Designing a minibinder against a RecX three-helical domain

The site on this target, a RecX first three-helical domain-containing protein from a Bacillota bacterium, posed a mixed chemical problem. Hydrophobic side chains lay among charged residues, polar amides and loop backbone, so a 74-residue helical minibinder had to cover greasy surface without stranding polar groups. All structures and binding effects here came from computation, not measurement.

Target sequence: MTAHSGLSNAVDEAVKLLSRKAYSEKNLADKLVTVGFDRTEVAECLHSLRNWHYINDREFAINRIKQLQTRLKSRAYTRLDLENLGLPKDLAGELLNTLYPEEQELRIAQQLLQKKANSQVNLRKMWAFLVRAGFSENTVHHCFPGIDPT

Starting binder sequence: SREEFLREIDRMSDEELRERLEELDREGEELVFILEEEQGEMSPEETQRAFNRFLEIREQIGLIKRRLAERANQ

A model of the two together, with the target as the first chain:
Amino acid sequence: MTAHSGLSNAVDEAVKLLSRKAYSEKNLADKLVTVGFDRTEVAECLHSLRNWHYINDREFAINRIKQLQTRLKSRAYTRLDLENLGLPKDLAGELLNTLYPEEQELRIAQQLLQKKANSQVNLRKMWAFLVRAGFSENTVHHCFPGIDPT
Amino acid sequence: SREEFLREIDRMSDEELRERLEELDREGEELVFILEEEQGEMSPEETQRAFNRFLEIREQIGLIKRRLAERANQ
Repeated sequence: MTAHSGLSNAVDEAVKLLSRKAYSEKNLADKLVTVGFDRTEVAECLHSLRNWHYINDREFAINRIKQLQTRLKSRAYTRLDLENLGLPKDLAGELLNTLYPEEQELRIAQQLLQKKANSQVNLRKMWAFLVRAGFSENTVHHCFPGIDPT
Repeated sequence: SREEFLREIDRMSDEELRERLEELDREGEELVFILEEEQGEMSPEETQRAFNRFLEIREQIGLIKRRLAERANQ
């Protein structure tokens, strides 16, 4: 039996990759190009996988947001991560508004501060830490009211 | 726990919630003073307890303010 066409081989490789971890459509496409499939084969492969529900950028992004929240990453960090994974900006924005509202970011910030605390506590250094980690001004101000960044 | 606190504030009137906010604000300010001015006289364990309570207060204030905002929108 002859080998499958380039499309069939691309689908087989994609299914193997997906069995090991989740991929955004862009990351899967980039991986298939790296393995050696041309862009036309990759595009047709992604179209088939999407229609067969093997890939779904919305579901991928939802799971990624939850994973990053477990790792106590800020909303801004999470937005950048999704953009680097190739998610459309409008989809990422919609999902962050739903799954990562201001209240959730406050909870994440408080958990991170509790984890960061040590034998000495410096409130201004913790303020700066949250700012460097990308937490919003509203979140940082709520955690440390009356602490001026200057 | 967070769940116990949420149940407690569900039973409180808006006036009681605002009084609780004032009490939490005062305790939080005392903890800031302690952490900024008296930490050198505290054990690491005392410091950790004070900071953990401070964080708890900030969470409780946020939960109460959210509940009051929700009631105002009904």

Each variant was made from the reference, the best design up to that point, and compared with it.

The first variant combined F51M, L55Y and R66N, all in the binder's third helix. F51 had packed against the target's L113, A117, V121, L123 and M126, L55 against its L113 and Q114, and R66 had formed a salt bridge with its E103. Together the mutations were predicted to be very detrimental to binding. No reliable pose emerged, and the loss could not be assigned to any one change.

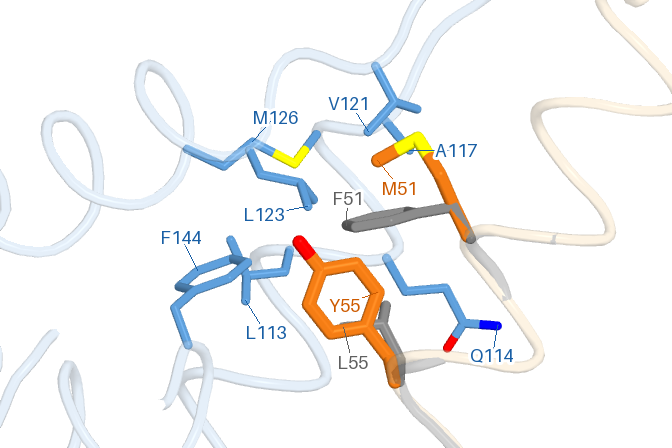
F51M and L55Y overlaid on the reference pose near target L113, Q114 and M126, with old side chains gray, new ones orange and target residues blue. Here and below, any dashes link polar atoms that lie close in one sampled model; the text follows the consensus of the predictions, so the two can differ.

E59M changed a third-helix glutamate that only grazed the target's Q110. Predicted binding was higher, and the variant became the reference. Methionine packed against target R107 and Q110, probably because its flexible, nonpolar chain could lie along their aliphatic stems.

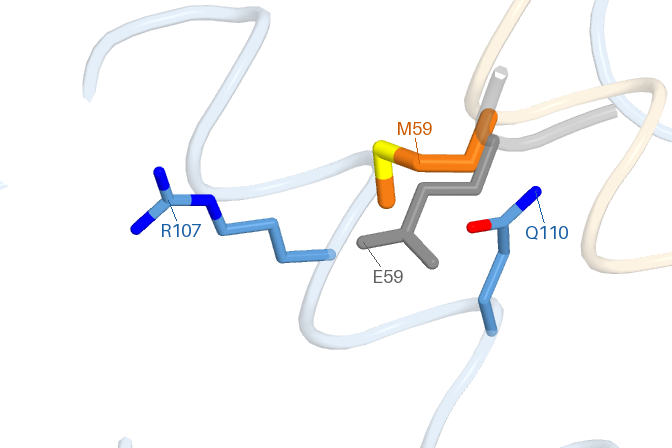
E59M beside target R107 and Q110.

F54W enlarged a third-helix ring that rested on the target's F144. The variant was expected to rank below the reference as a binder. Tryptophan still packed on F144 but gained no partner, so its extra bulk may have fitted awkwardly.

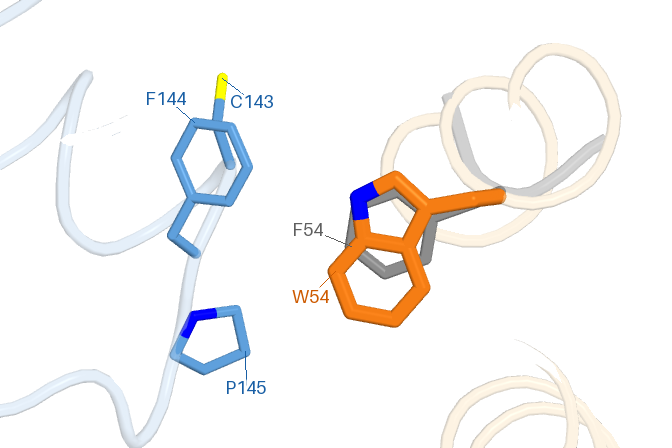
F54W with target C143, F144 and P145.

Q48L replaced a glutamine early in the third helix that scarcely reached the target's A117. This form performed better in the predictions and was carried forward. Leucine packed on target A117 and N118, apparently extending the hydrophobic face toward that loop.

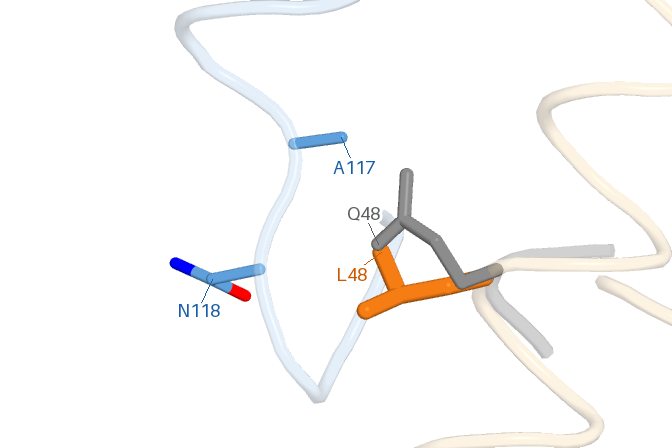
Q48L beside target A117 and N118.

Q39E, F54Y and R66Q came together. The binder's loop residue Q39 had packed on target Q120 and V121 and hydrogen-bonded to the V121 backbone, while F54 met target F144 and R66 paired with target E103. In modelling, the variant seemed a much weaker binder. It had no dependable pose, and this result alone could not separate the three mutations.

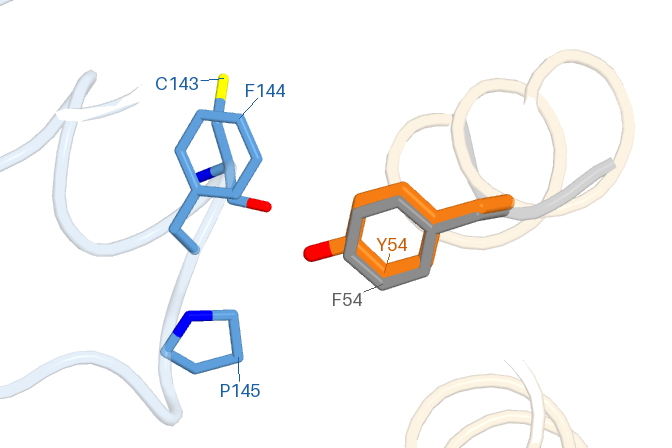
F54Y overlaid on the reference pose by target C143, F144 and P145.

F51L shrank the side chain that spanned the target's hydrophobic patch from L113 to M126. It was predicted to be strongly detrimental to binding. Leucine kept target A117, V121 and M126 but lost L113 and L123. Binder L35 picked up target V121, and binder R66 stopped packing on target E103. Leucine was probably too small to cover what the ring had covered.

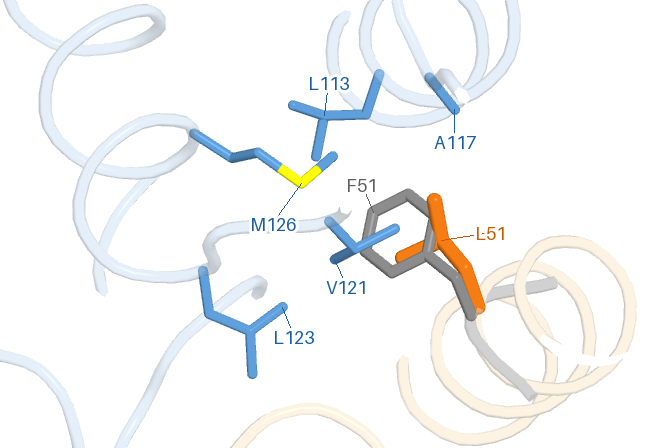
F51L among target L113, A117, V121, L123 and M126.

L55A trimmed the leucine lying against the target's L113 and Q114. Computed binding was far lower, with no trustworthy pose. A methyl group presumably left a gap beside binder F51.

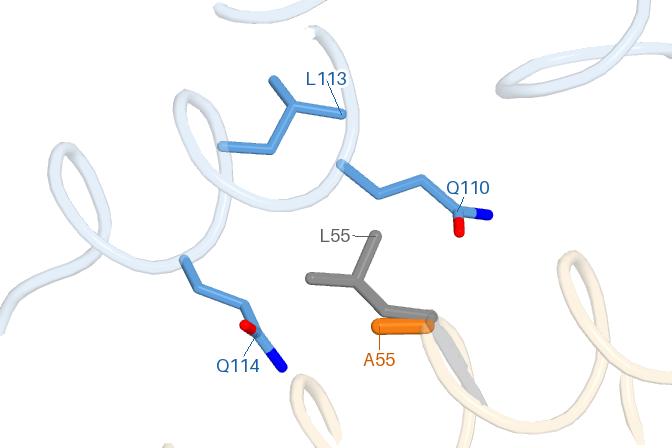
L55A overlaid on the reference pose near target Q110, L113 and Q114.

F54M exchanged the ring on the target's F144 for a flexible chain. The variant was predicted to rank far below the reference. It found no convincing pose, suggesting that hydrophobicity alone could not replace the ring.

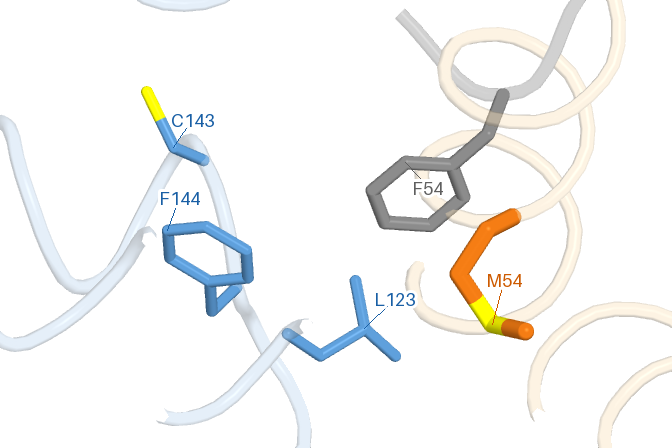
F54M with target L123, C143 and F144.

I57V, R58N and R66Q all fell in the third helix. I57 had no steady target contact, R58 hydrogen-bonded with target H142 and packed on P145, and R66 paired with target E103. This form performed far worse in the predictions. V57 remained uninvolved, N58 kept P145 but traded H142 for the target's C143 backbone, and Q66 hardly reached E103. Binder L35 gained target L123. Losing the arginines' reach and charge was a plausible cause, though neither was tested alone.

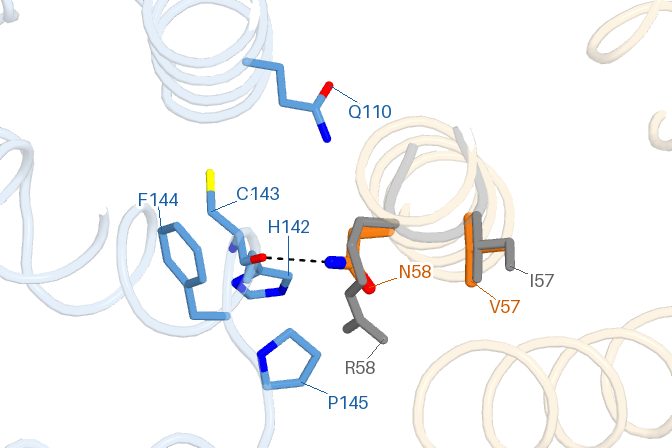
R58N and I57V near target Q110, H142, C143 and P145.

F54I put a branched aliphatic residue in place of the ring contacting target F144. The modelled variant appeared to be a much weaker binder. As with methionine, no secure pose was found, again suggesting a need for a flat aromatic face.

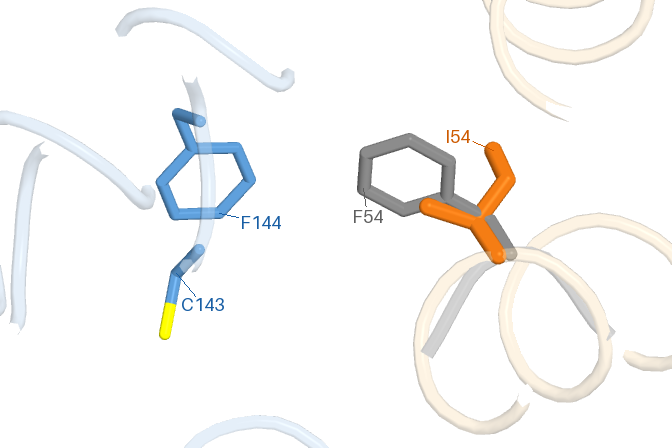
F54I overlaid on the reference pose by target C143 and F144.

E36V, N52D and R66E were combined. In the reference, E36 in the second helix brushed target L123, N52 in the third brushed target Q114, and R66 paired with target E103. The set was predicted to be highly detrimental to binding. No reliable pose resulted. E66 might have repelled E103, but either other mutation could also have been responsible.

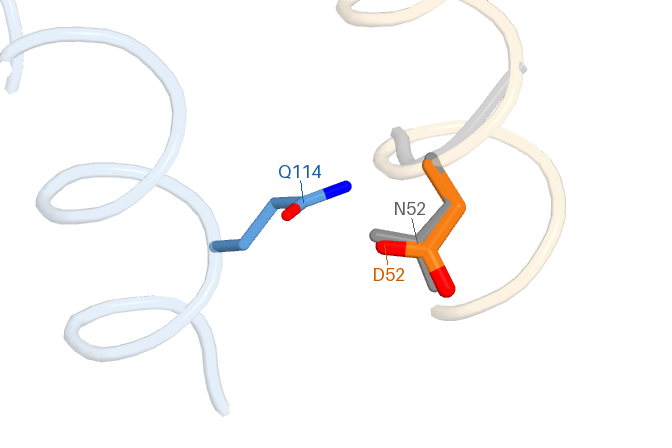
N52D overlaid on the reference pose beside target Q114.

Q39M removed the loop amide that lay against target Q120 and V121 and bonded to the V121 backbone. Predicted binding was lower. Methionine made no steady contact, probably because it could not supply that hydrogen bond. Binder L35 and F54 gained target L123, while binder T47 and R66 lost their packing on target V121 and E103, respectively.

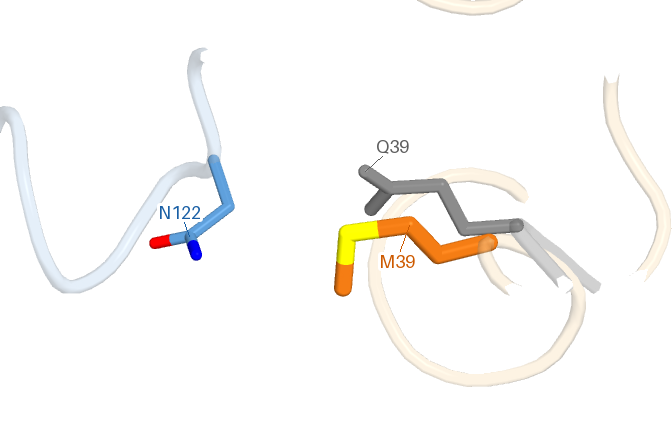
Q39M near target N122, with the earlier binder overlaid on the variant's pose.

F54Y, now alone, added a hydroxyl to the ring resting on target F144. The variant was expected to rank above the reference, and replaced it. Tyrosine kept F144 and hydrogen-bonded to the target's C143 backbone, although binder R66 lost its packing on target E103. The hydroxyl likely added a polar anchor while preserving the ring's fit. The earlier loss with F54Y therefore pointed to Q39E, R66Q or the combination.

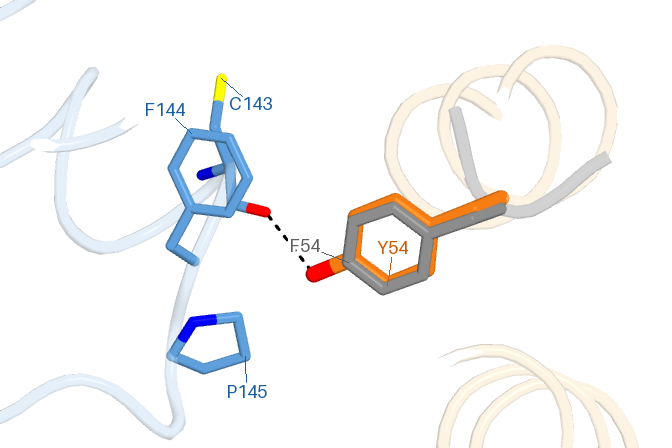
F54Y with target C143, F144 and P145.

N52R lengthened and charged a residue that only skimmed the target's Q114. This form performed far worse in modelling and had no dependable pose. So slight an original contact did not explain the loss.

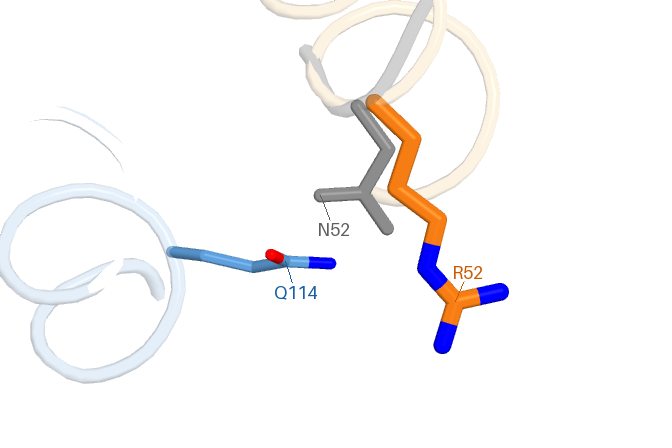
N52R overlaid on the reference pose beside target Q114.

N52S instead shortened the same asparagine next to target Q114. The modelled variant again seemed a much weaker binder, without a credible pose. Since both larger and smaller residues fared badly, the amide itself may have mattered.

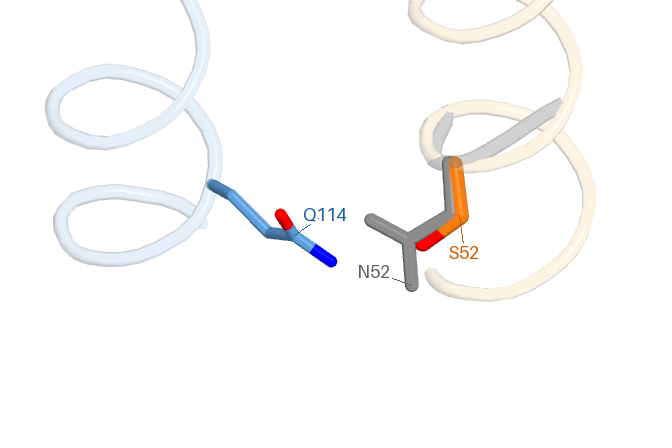
N52S overlaid on the reference pose beside target Q114.

L6K, T47V and G62F were introduced together. L6 in the first helix had no steady target contact, while in the third helix T47 packed on target V121 and G62 barely met target H142. The set was predicted to be beneficial for binding and was kept. K6 formed a salt bridge with target E103, V47 retained V121, and F62 packed on target E102, E103, L106 and H142. Binder N52 gained a hydrogen bond to target Q114, and binder L55 reached target Q110. Against that, binder E3 approached the like-charged E103, and the backbone of binder R58 lost its hydrogen bond to H142. Filling the space over glycine and pairing charges could both have helped, but no mutation was isolated.

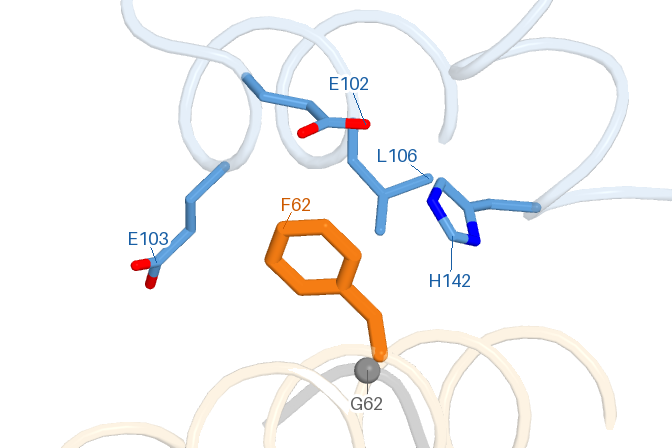
G62F among target E102, E103, L106 and H142.

That variant was the best overall, carrying L6K, T47V, Q48L, F54Y, E59M and G62F. It was predicted to bind far better than the starting design, with a confidently modelled interface.

Final binder sequence: SREEFKREIDRMSDEELRERLEELDREGEELVFILEEEQGEMSPEEVLRAFNRYLEIRMQIFLIKRRLAERANQ

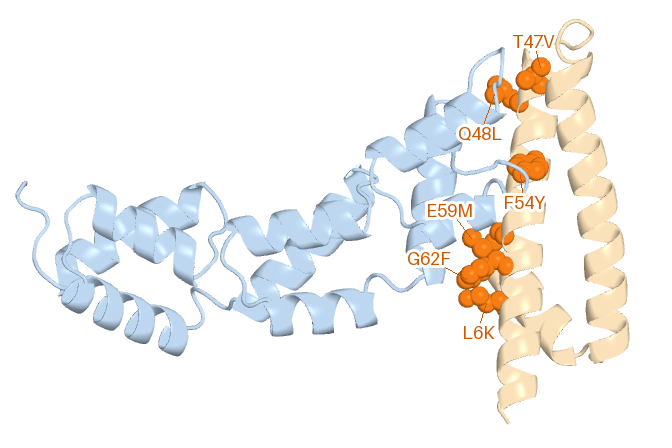
The whole final complex, with the target pale blue, the binder pale orange and side chains changed from the start as orange spheres.

The predictions favored an interface carried by the binder's third helix: phenylalanine at 51 over the target's L113, A117, V121, L123 and M126, leucine at 55 beside it, and tyrosine at 54 meeting target F144 and the C143 backbone. Nonpolar L48 and M59 extended that face. They also favored keeping the binder's amides, Q39 at the target's V121 backbone and N52 at its Q114. Less certain, because they changed only in groups, were binder V47, F62, R58 near target H142, and the positive K6 and R66 facing target E103. The changes to avoid were smaller side chains at binder 51 or 55, aliphatic residues or tryptophan at 54, methionine at 39, and arginine or serine at 52.